# Tuning a minibinder against a YceI family protein

The target is a YceI family protein from the Chryseobacterium group, possibly a single domain of it. The site spans several β-strands, neighbouring loops and a short helical stretch.

Target sequence: MHDWEMTGSASTFSGTVSGNTITNVTFTVPVRNLKAEKGKTMEKKAYDALKADKAPNISFTATSINLGKSNATGKLTIAGATKTVAFPISVVKKGNAYIIDGSETIKMSEFGMERPGFMGIKTGDVVTVKVNVVAD

Starting design, a 93-residue minibinder: QNKKIKIYKLKKKQELIIKMPNENKIIDGFYDKELKEPIVTLYDKKLKKSGILYSKDKEKVKKGMKEFGIKISGKDYKELKAFAEDVEEKALQ

Folding the sequences together gives this model.
């Protein structure tokens, strides 16, 4: 069972398809659109860890990403800190839409985050972030 | 050949999943349908032991707290109760 899982929808994505790339990529998710699997008590603690009041959005920007399977490199902003990250990504054209899947791990300590905890039991430092976007 | 994607709306799938797993100790909750109560458990991966931290059965709670050496503060109890209430609310929806 997952102890601290947040899921969200209603993100925005933009980019320009040019040849075999998507340029000027921006992806944004409002932190308060994230919902905790385990309910509101854990959700509030996760919002505090993500610094939702002062940093209301998780975002990723990249100059370009490639169609097909590749590594995307860009800037991830989470909890008000911005870091360059690289991660495997899959971009598949299906009809007029682009299906974009990516998965990455980050360390909360590298983004200045405090690990959320419950009864003195804290998460580990490693966070898995998974993204699934359909853009057209 | 240039196609600009300026605005997009996600139609049917979750766009972002963030997982922050516990490394060793896992606190979990479930609703016991026979007893009609939420139950909160602790599982320690290193000890391979489980215990009950929240239940109407106060003897099981006392045993679980003692086994894991937990001396619960008033603040910790308020958090534990709030989590148990979340578990119950979700189960009864």
């Amino acid at each position: 069972m997952h102890d601290w899982e947040m899921t969200g929808s209603a993100s925005t994505f933009s980019g320009t398809v040019s040849g075999n790339t998507i340029t000027n990529v921006t992806f944004t998710v409002p932190v308060r659109n994230l919902k905790a699997e385990k309910g509101k008590t854990m959700e509030k603690k996760a919002y505090d860890a993500l610094k939702a009041d002062k940093a209301p959005n998780i975002s990723f920007t990249a100059t370009s990403i490639n169609l097909g399977k590749s590594n995307a490199t860009g800037k991830l902003t989470i909890a008000g800190a911005t870091k360059t990250v690289a991660f495997p990504i899959s971009v598949v054209k299906k009809g007029n839409a682009y299906i974009i899947d990516g998965s990455e791990t980050i360390k909360m300590s590298e983004f200045g985050m405090e690990r959320p905890g419950f009864m003195g039991i804290k998460t580990g430092d490693v966070v898995t972030v998974k993204v699934n976007v359909v853009a057209d | 050949q240039n196609k600009k994607i300026k605005i997009y709306k996600l139609k049917k799938k979750q766009e972002l999943i963030i997982k922050m797993p516990n490394e060793n100790k896992i606190i979990d909750g479930f609703y016991d349908k026979e007893l009609k109560e939420p139950i909160v458990t602790l599982y320690d991966k290193k000890l391979k032991k489980s215990g009950i931290l929240y239940s109407k059965d106060k003897e099981k709670v006392k045993k679980g707290m003692k086994e894991f050496g937990i001396k619960i503060s008033g603040k910790d109890y308020k958090e534990l109760k709030a989590f148990a209430e979340d578990v119950e609310e979700k189960a009864l929806q």

The structures and every effect on binding come from computer predictions, not measurements. Each mutant is made from the current lead and compared with it. Residues belong to the binder unless labelled as the target's.

## 1. Ile7Thr and Glu15Ala

With Ile7Thr and Glu15Ala, predicted binding stays about where it was. Thr7 gains a backbone hydrogen bond to target Phe13, which Ile7 only grazed. Ala15 keeps the backbone bond to target Asn132 but loses glutamate's bonds to target Gly8, Ala10 and Ser11. Gain and loss may cancel, and the starting design remains the lead.

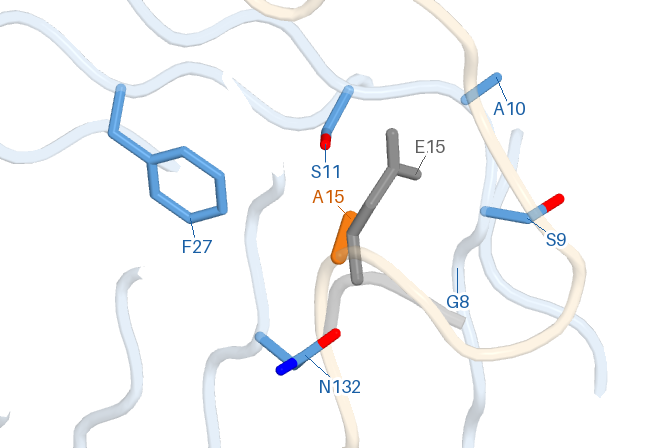
Glu15Ala near target Ser9, Ser11 and Asn132, with the old side chain gray, the new one orange and target residues blue. These views use one predicted model apiece and draw its polar contacts as dashes; the description keeps to bonds found in a majority of the models.

## 2. Asn22Gly

Asn22Gly: no real change in predicted binding. Removing this loop side chain costs a hydrogen bond to target Trp4, which suggests the bond is dispensable here. The mutation is not kept.

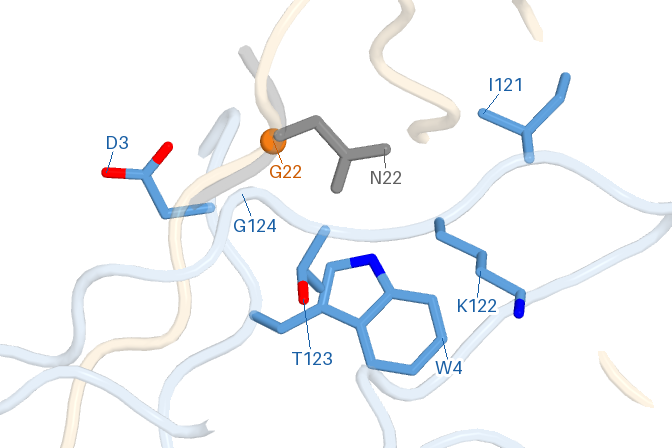
Asn22Gly near target Asp3, Trp4 and Thr123.

## 3. Glu15Ile and Glu23Phe

Glu15Ile and Glu23Phe are expected to leave the binder holding on about as tightly. Ile15 preserves the strand's backbone bonds and trades polar contacts for a nonpolar one with target Phe27. In the loop, Phe23 gives up glutamate's contact with target Gly124 and finds little to replace it. The lead is unchanged.

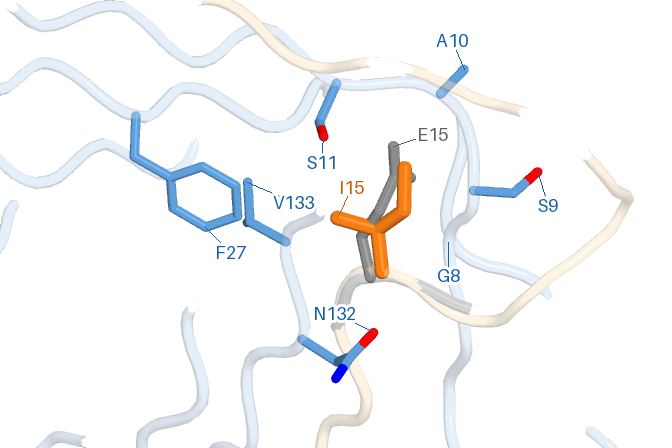
Glu15Ile near target Ser9, Phe27 and Asn132.

## 4. Ile18Glu and Lys90Gly

With Ile18Glu and Lys90Gly, predicted binding falls sharply, and no reliable complex emerges. Ile18, in the second strand, made a backbone bond to target Met6, while helical Lys90 bonded to the backbone of target Glu37. A charge in the paired strand or a helix-loosening glycine could be responsible. Both are dropped.

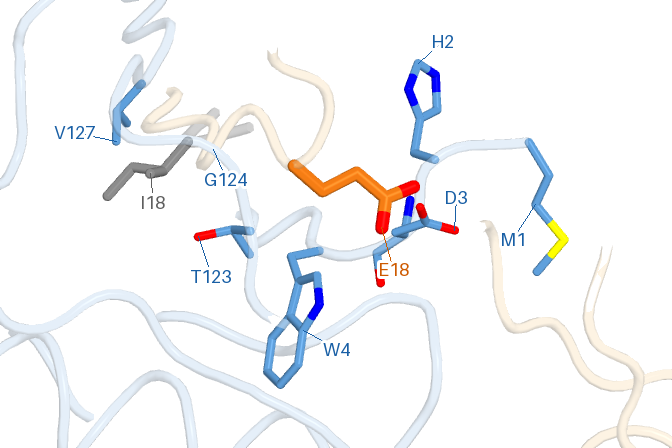
Ile18Glu in an overlay of the two designs, with target Asp3, Trp4 and Val127.

## 5. Ile18Val and Asp86Thr

Ile18Val and Asp86Thr: a far weaker predicted binder, again with no dependable placement. Valine is only a little smaller than isoleucine and suits strands well. Asp86 hydrogen-bonded to target Thr41 and the Lys40 backbone at the start of a helix, where a negative charge is often favorable. Losing that is a plausible cause, though position 18 may also be sensitive. Neither is kept.

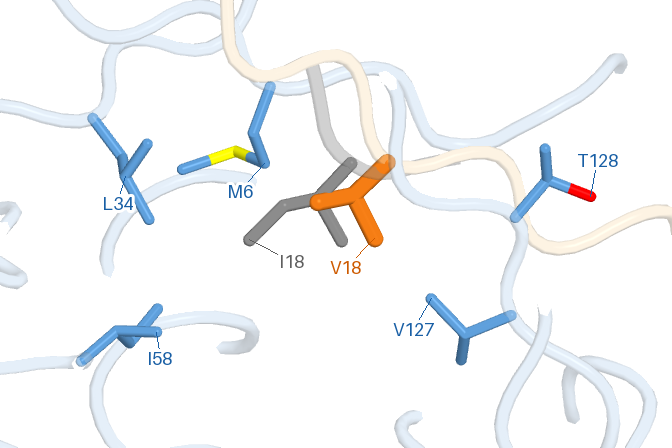
Ile18Val near target Met6, Leu34 and Ile58.

## 6. Asn22Asp

Asn22Asp probably leaves modelled binding just as tight. Aspartate retains the bond to target Trp4 and adds a salt bridge to target Lys38, but sits near the like charge of target Asp3. These effects may offset each other, and the lead stands.

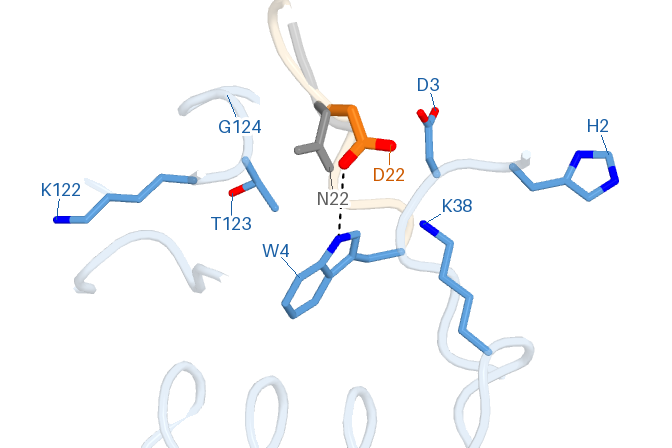
Asn22Asp near target Asp3, Trp4 and Lys38.

## 7. Glu15Asn and Leu42Phe

With Glu15Asn and Leu42Phe, predicted binding goes up. Asn15 keeps the backbone bonds to target Gly8 and Asn132 and the bond to the target Ala10 backbone. It also touches target Phe27 and adds a bond to the target Asn132 backbone. A small neutral amide may fit between these strands better than glutamate.

Leu42 only brushed target Ile121, and Phe42 has no lasting target contact at this stage. The first strand also shifts, with Ile7 replacing Ile5 opposite target Gly15. Neither mutation can claim sole credit, and both enter the new lead.

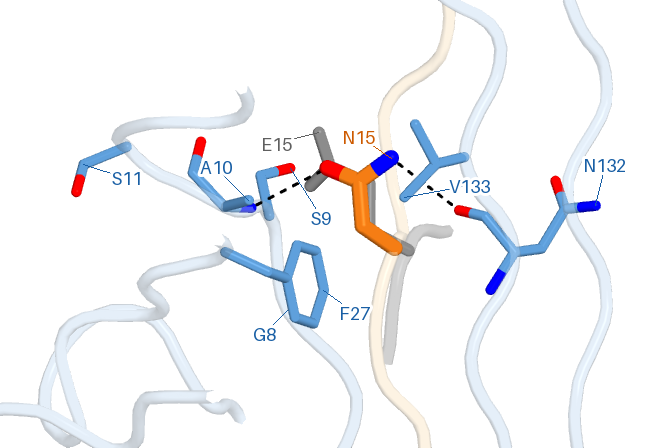
Glu15Asn near target Gly8, Ala10, Phe27 and Asn132.

## 8. Lys19Arg and Met20Ala

Lys19Arg and Met20Ala: a weaker predicted binder. Arg19 forms a salt bridge with target Glu5, which Lys19 already touched. Ala20 keeps its backbone bond to target Trp4 but cannot reach target Leu50, Met108, Pro116 and Val127 as methionine did. Emptying that hydrophobic pocket is the likelier cause, and the pair is discarded.

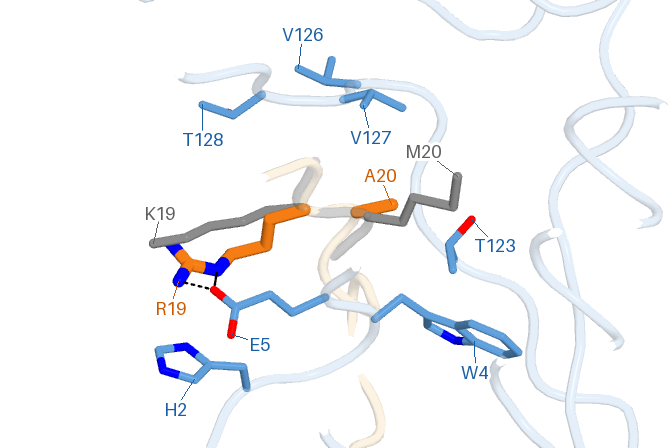
Met20Ala and Lys19Arg near target Trp4, Glu5, Thr123 and Val127.

## 9. Pro21His

Pro21His is predicted to make the binder grip more tightly. In the loop just after the second strand, proline touched target Val126 and made a backbone bond to target Gly124. Histidine keeps both and adds hydrogen bonds to target Asp3 and Thr128. Its polar ring appears to suit these neighbours in a way proline's cannot. This mutant becomes the lead.

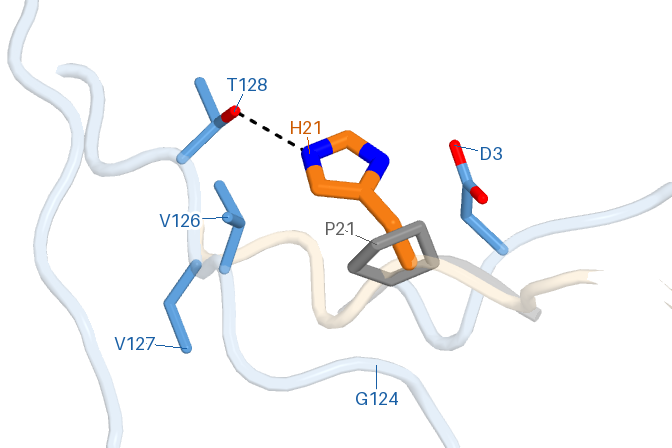
Pro21His near target Asp3, Val126 and Thr128.

## 10. Gln14Asp and Lys19Arg

With Gln14Asp and Lys19Arg, predicted binding drops steeply and the binder docks differently. Asp14 loses glutamine's contacts with target Thr7 and Ser9. Arg19 leaves target Glu5 and Thr128 for a backbone bond to target Lys38. Arginine preserved the strand pairing in mutant 8, which casts some suspicion on Asp14, though neither is tested alone. The lead stays.

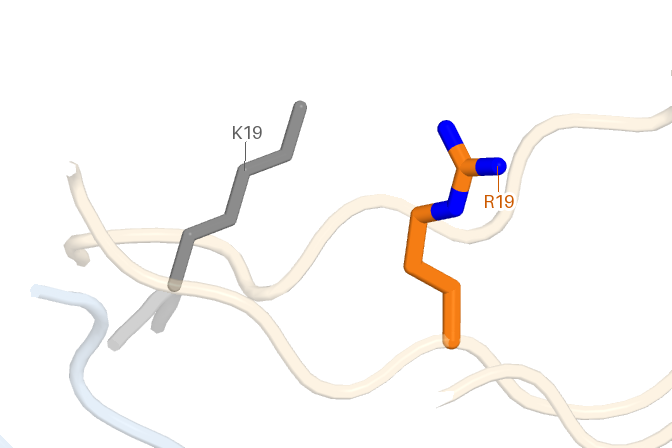
Lys19Arg with the old and new binders overlaid, and no target residue near enough to draw.

## 11. Ile70Phe and Phe83Ile

Ile70Phe and Phe83Ile: a stronger predicted binder. Ile70 hardly reached target Met119, whereas the larger Phe70 lies against both target Met119 and Ile121. On the helix, Ile83 keeps contact with target Thr41 and Phe118 but lets go of target Met42. Moving bulk this way may fit the target's hydrophobic loop better. Both mutations are carried forward, and their separate contributions are unknown.

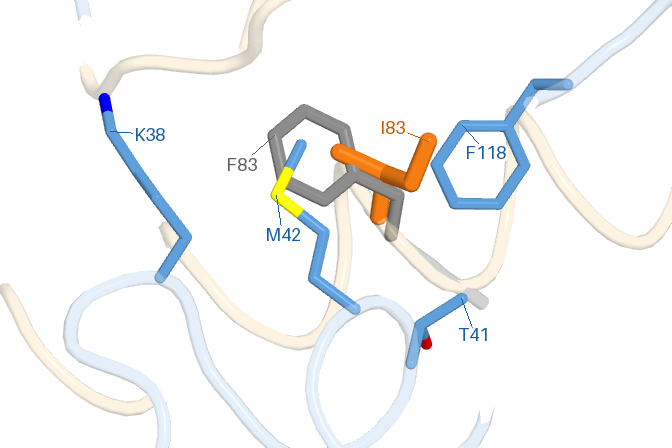
Phe83Ile near target Thr41, Met42 and Phe118.

## 12. Leu16His and Leu80Tyr

Leu16His and Leu80Tyr are predicted to weaken binding greatly, leaving no trustworthy complex. Leu16 nestled against target Val29 and Ile58, and Leu80 against target Met119. Both replacements put rings with polar groups into greasy surroundings, so either could be the problem. The leucines stay.

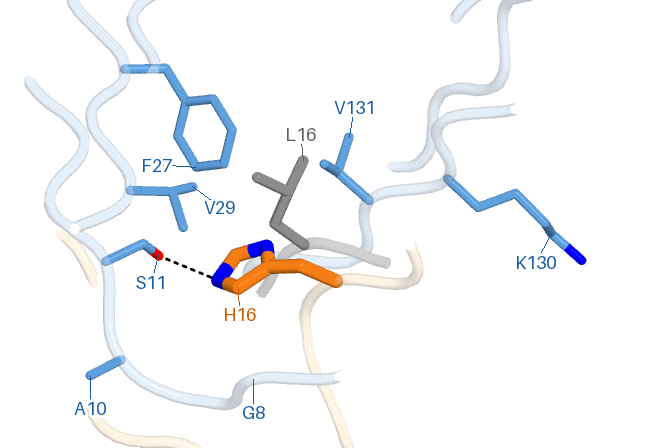
Leu16His near target Gly8, Phe27 and Val29.

## 13. Lys12Met

With Lys12Met, predicted binding goes down. Methionine still touches target Val134, but loses the loop lysine's contact and hydrogen bond with target Asn132. Since the side chains are similar in length, the amino group seems to be what matters. Lysine is retained.

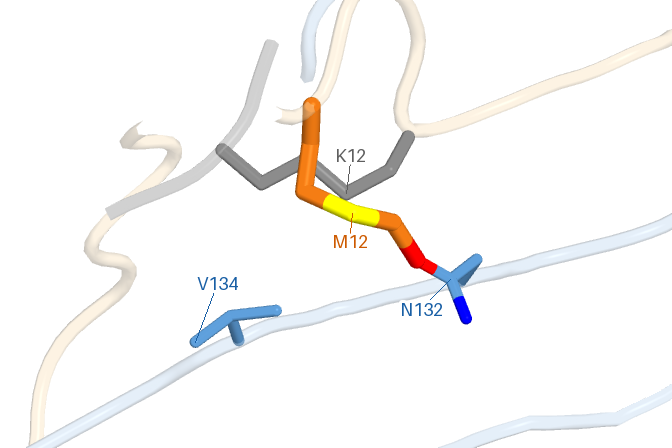
Lys12Met near target Asn132 and Val134.

## 14. Ile7Glu and Met20Lys

Ile7Glu and Met20Lys: a much weaker predicted binder, with no reliable docking. In the lead, Ile7 sits among target Phe13, Val17, Ile22 and Tyr98, and Met20 fills its hydrophobic pocket. Burying a charge at either place is likely to be costly. Both are dropped.

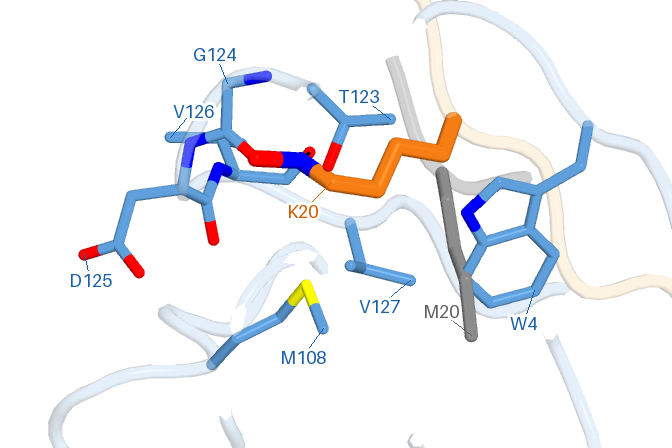
Met20Lys near target Trp4, Met108 and Val127.

## 15. Leu16Pro and Lys90Leu

Leu16Pro and Lys90Leu leave the modelled binder far more loosely attached, in a different position. Proline lacks the backbone NH used in strand pairing, and leucine's contacts with target Gly8, Val29 and Ile58 vanish. Leu90 cannot make lysine's side-chain bond to target Glu37. A disrupted strand is a plausible cause, though not an isolated one. The lead holds.

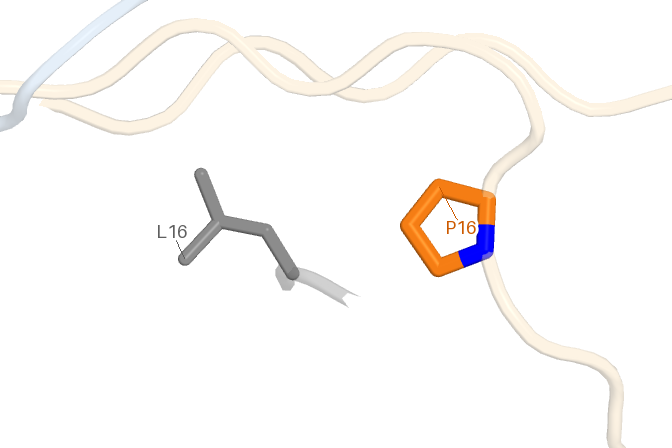
Leu16Pro with the old and new binders overlaid, and no target residue within drawing range.

## 16. Lys9Glu and Lys25Tyr

With Lys9Glu and Lys25Tyr, predicted binding falls a long way. Tyr25 rests on target Ile121 more fully than lysine did. Glu9, however, loses the backbone bond to target Asp136, and nearby Lys11 and Lys12 lose contacts too. Repulsion from that acidic residue may pry the first strand away. Neither mutation is kept.

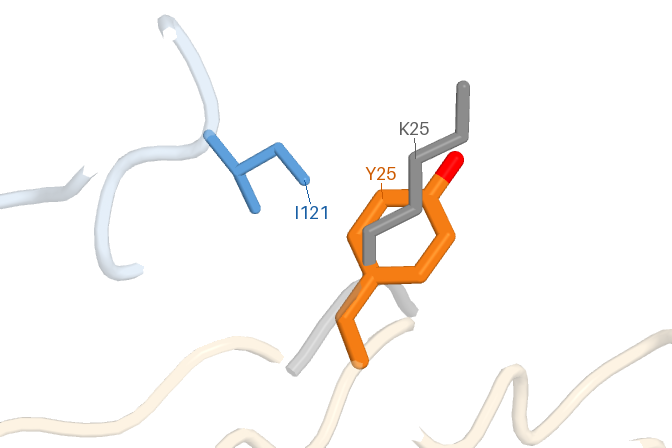
Lys25Tyr beside target Ile121.

## 17. Asp28Asn and Phe42Met

Asp28Asn and Phe42Met: a far poorer predicted binder. In the current lead, Asp28 forms a salt bridge with target Lys38, and Phe42 now leans on target Ile121. Neutral asparagine loses the bridge, and flexible methionine only skims the isoleucine. Either loss could matter, and the pair is rejected.

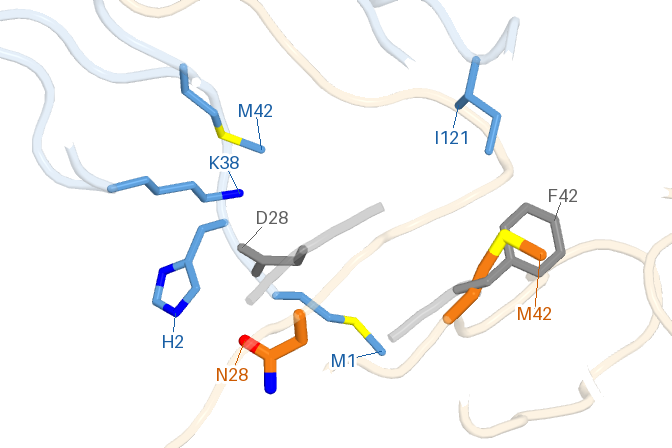
Asp28Asn and Phe42Met near target Met1, Lys38 and Ile121.

## 18. His21Thr and Asp28Tyr

His21Thr and Asp28Tyr are expected to loosen binding considerably. Thr21 keeps only the backbone bond to target Gly124, giving up histidine's bonds to target Asp3 and Thr128. Tyr28 loses the salt bridge to target Lys38. Both sets of polar contacts may count, and the lead is unchanged.

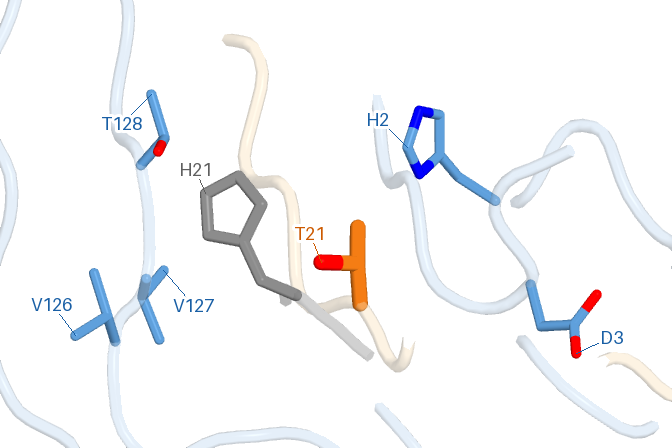
His21Thr near target Asp3, Val126 and Thr128.

## 19. Ile5Val and Phe30Ile

With Ile5Val and Phe30Ile, predicted binding stays roughly put. Val5 makes the same backbone bond to target Val17, and position 30 has no consistent target contact with either side chain. That probably explains the tolerance. Neither is adopted.

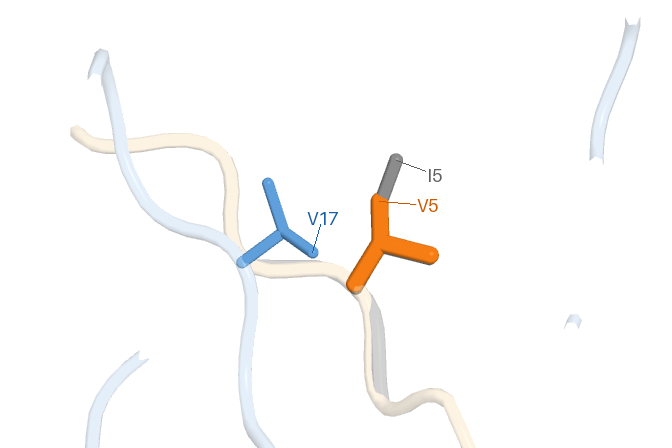
Ile5Val beside target Val17.

## The final design

The best design overall is mutant 11, carrying Glu15Asn, Pro21His, Leu42Phe, Ile70Phe and Phe83Ile. It is predicted to bind far better than the start, with a confidently modelled interface.

Final sequence: QNKKIKIYKLKKKQNLIIKMHNENKIIDGFYDKELKEPIVTFYDKKLKKSGILYSKDKEKVKKGMKEFGFKISGKDYKELKAIAEDVEEKALQ

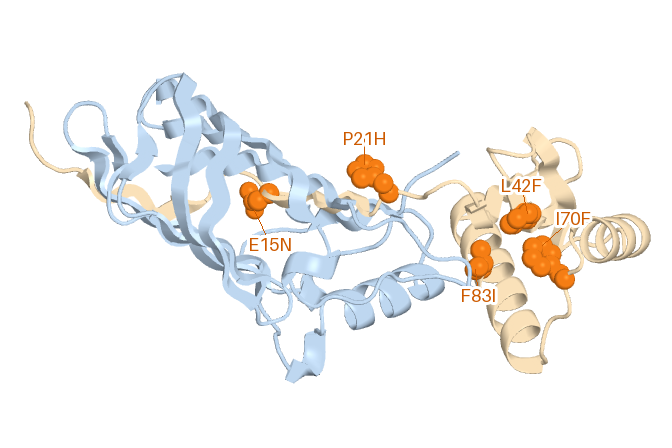
The whole final complex, with the target pale blue, the binder pale orange and the side chains that differ from the start as orange spheres.

## What this target wants from a binder

The predictions favor a binder that pairs its backbone with the target's strands, especially through positions 15 to 21, and anchors that pairing with hydrophobic side chains. Ile7 sits by target Phe13 and Tyr98, Leu16 by target Val29 and Ile58, and Met20 by target Leu50, Met108 and Val127. Ile27, Phe42, Phe70, Leu80 and Ile83 provide another nonpolar surface for the target loop carrying Phe118, Met119 and Ile121.

Among polar residues, the clearest predicted preferences come from single mutations: histidine at 21, bridging target Asp3 and Thr128, and lysine at 12, reaching target Asn132. Paired mutations suggest, less firmly, a small amide at 15, aspartate at 28 for target Lys38, and aspartate at 86 for the start of the target helix. Positions 5, 22, 23 and 30 tolerate the changes tried.

The predictions argue against charged or polar replacements at the hydrophobic anchors, shrinking Met20, proline within the paired strand, and an acid at 9 near target Asp136. Gln14, Ile18 and Lys90 also look safer left alone, although each was changed only alongside another residue.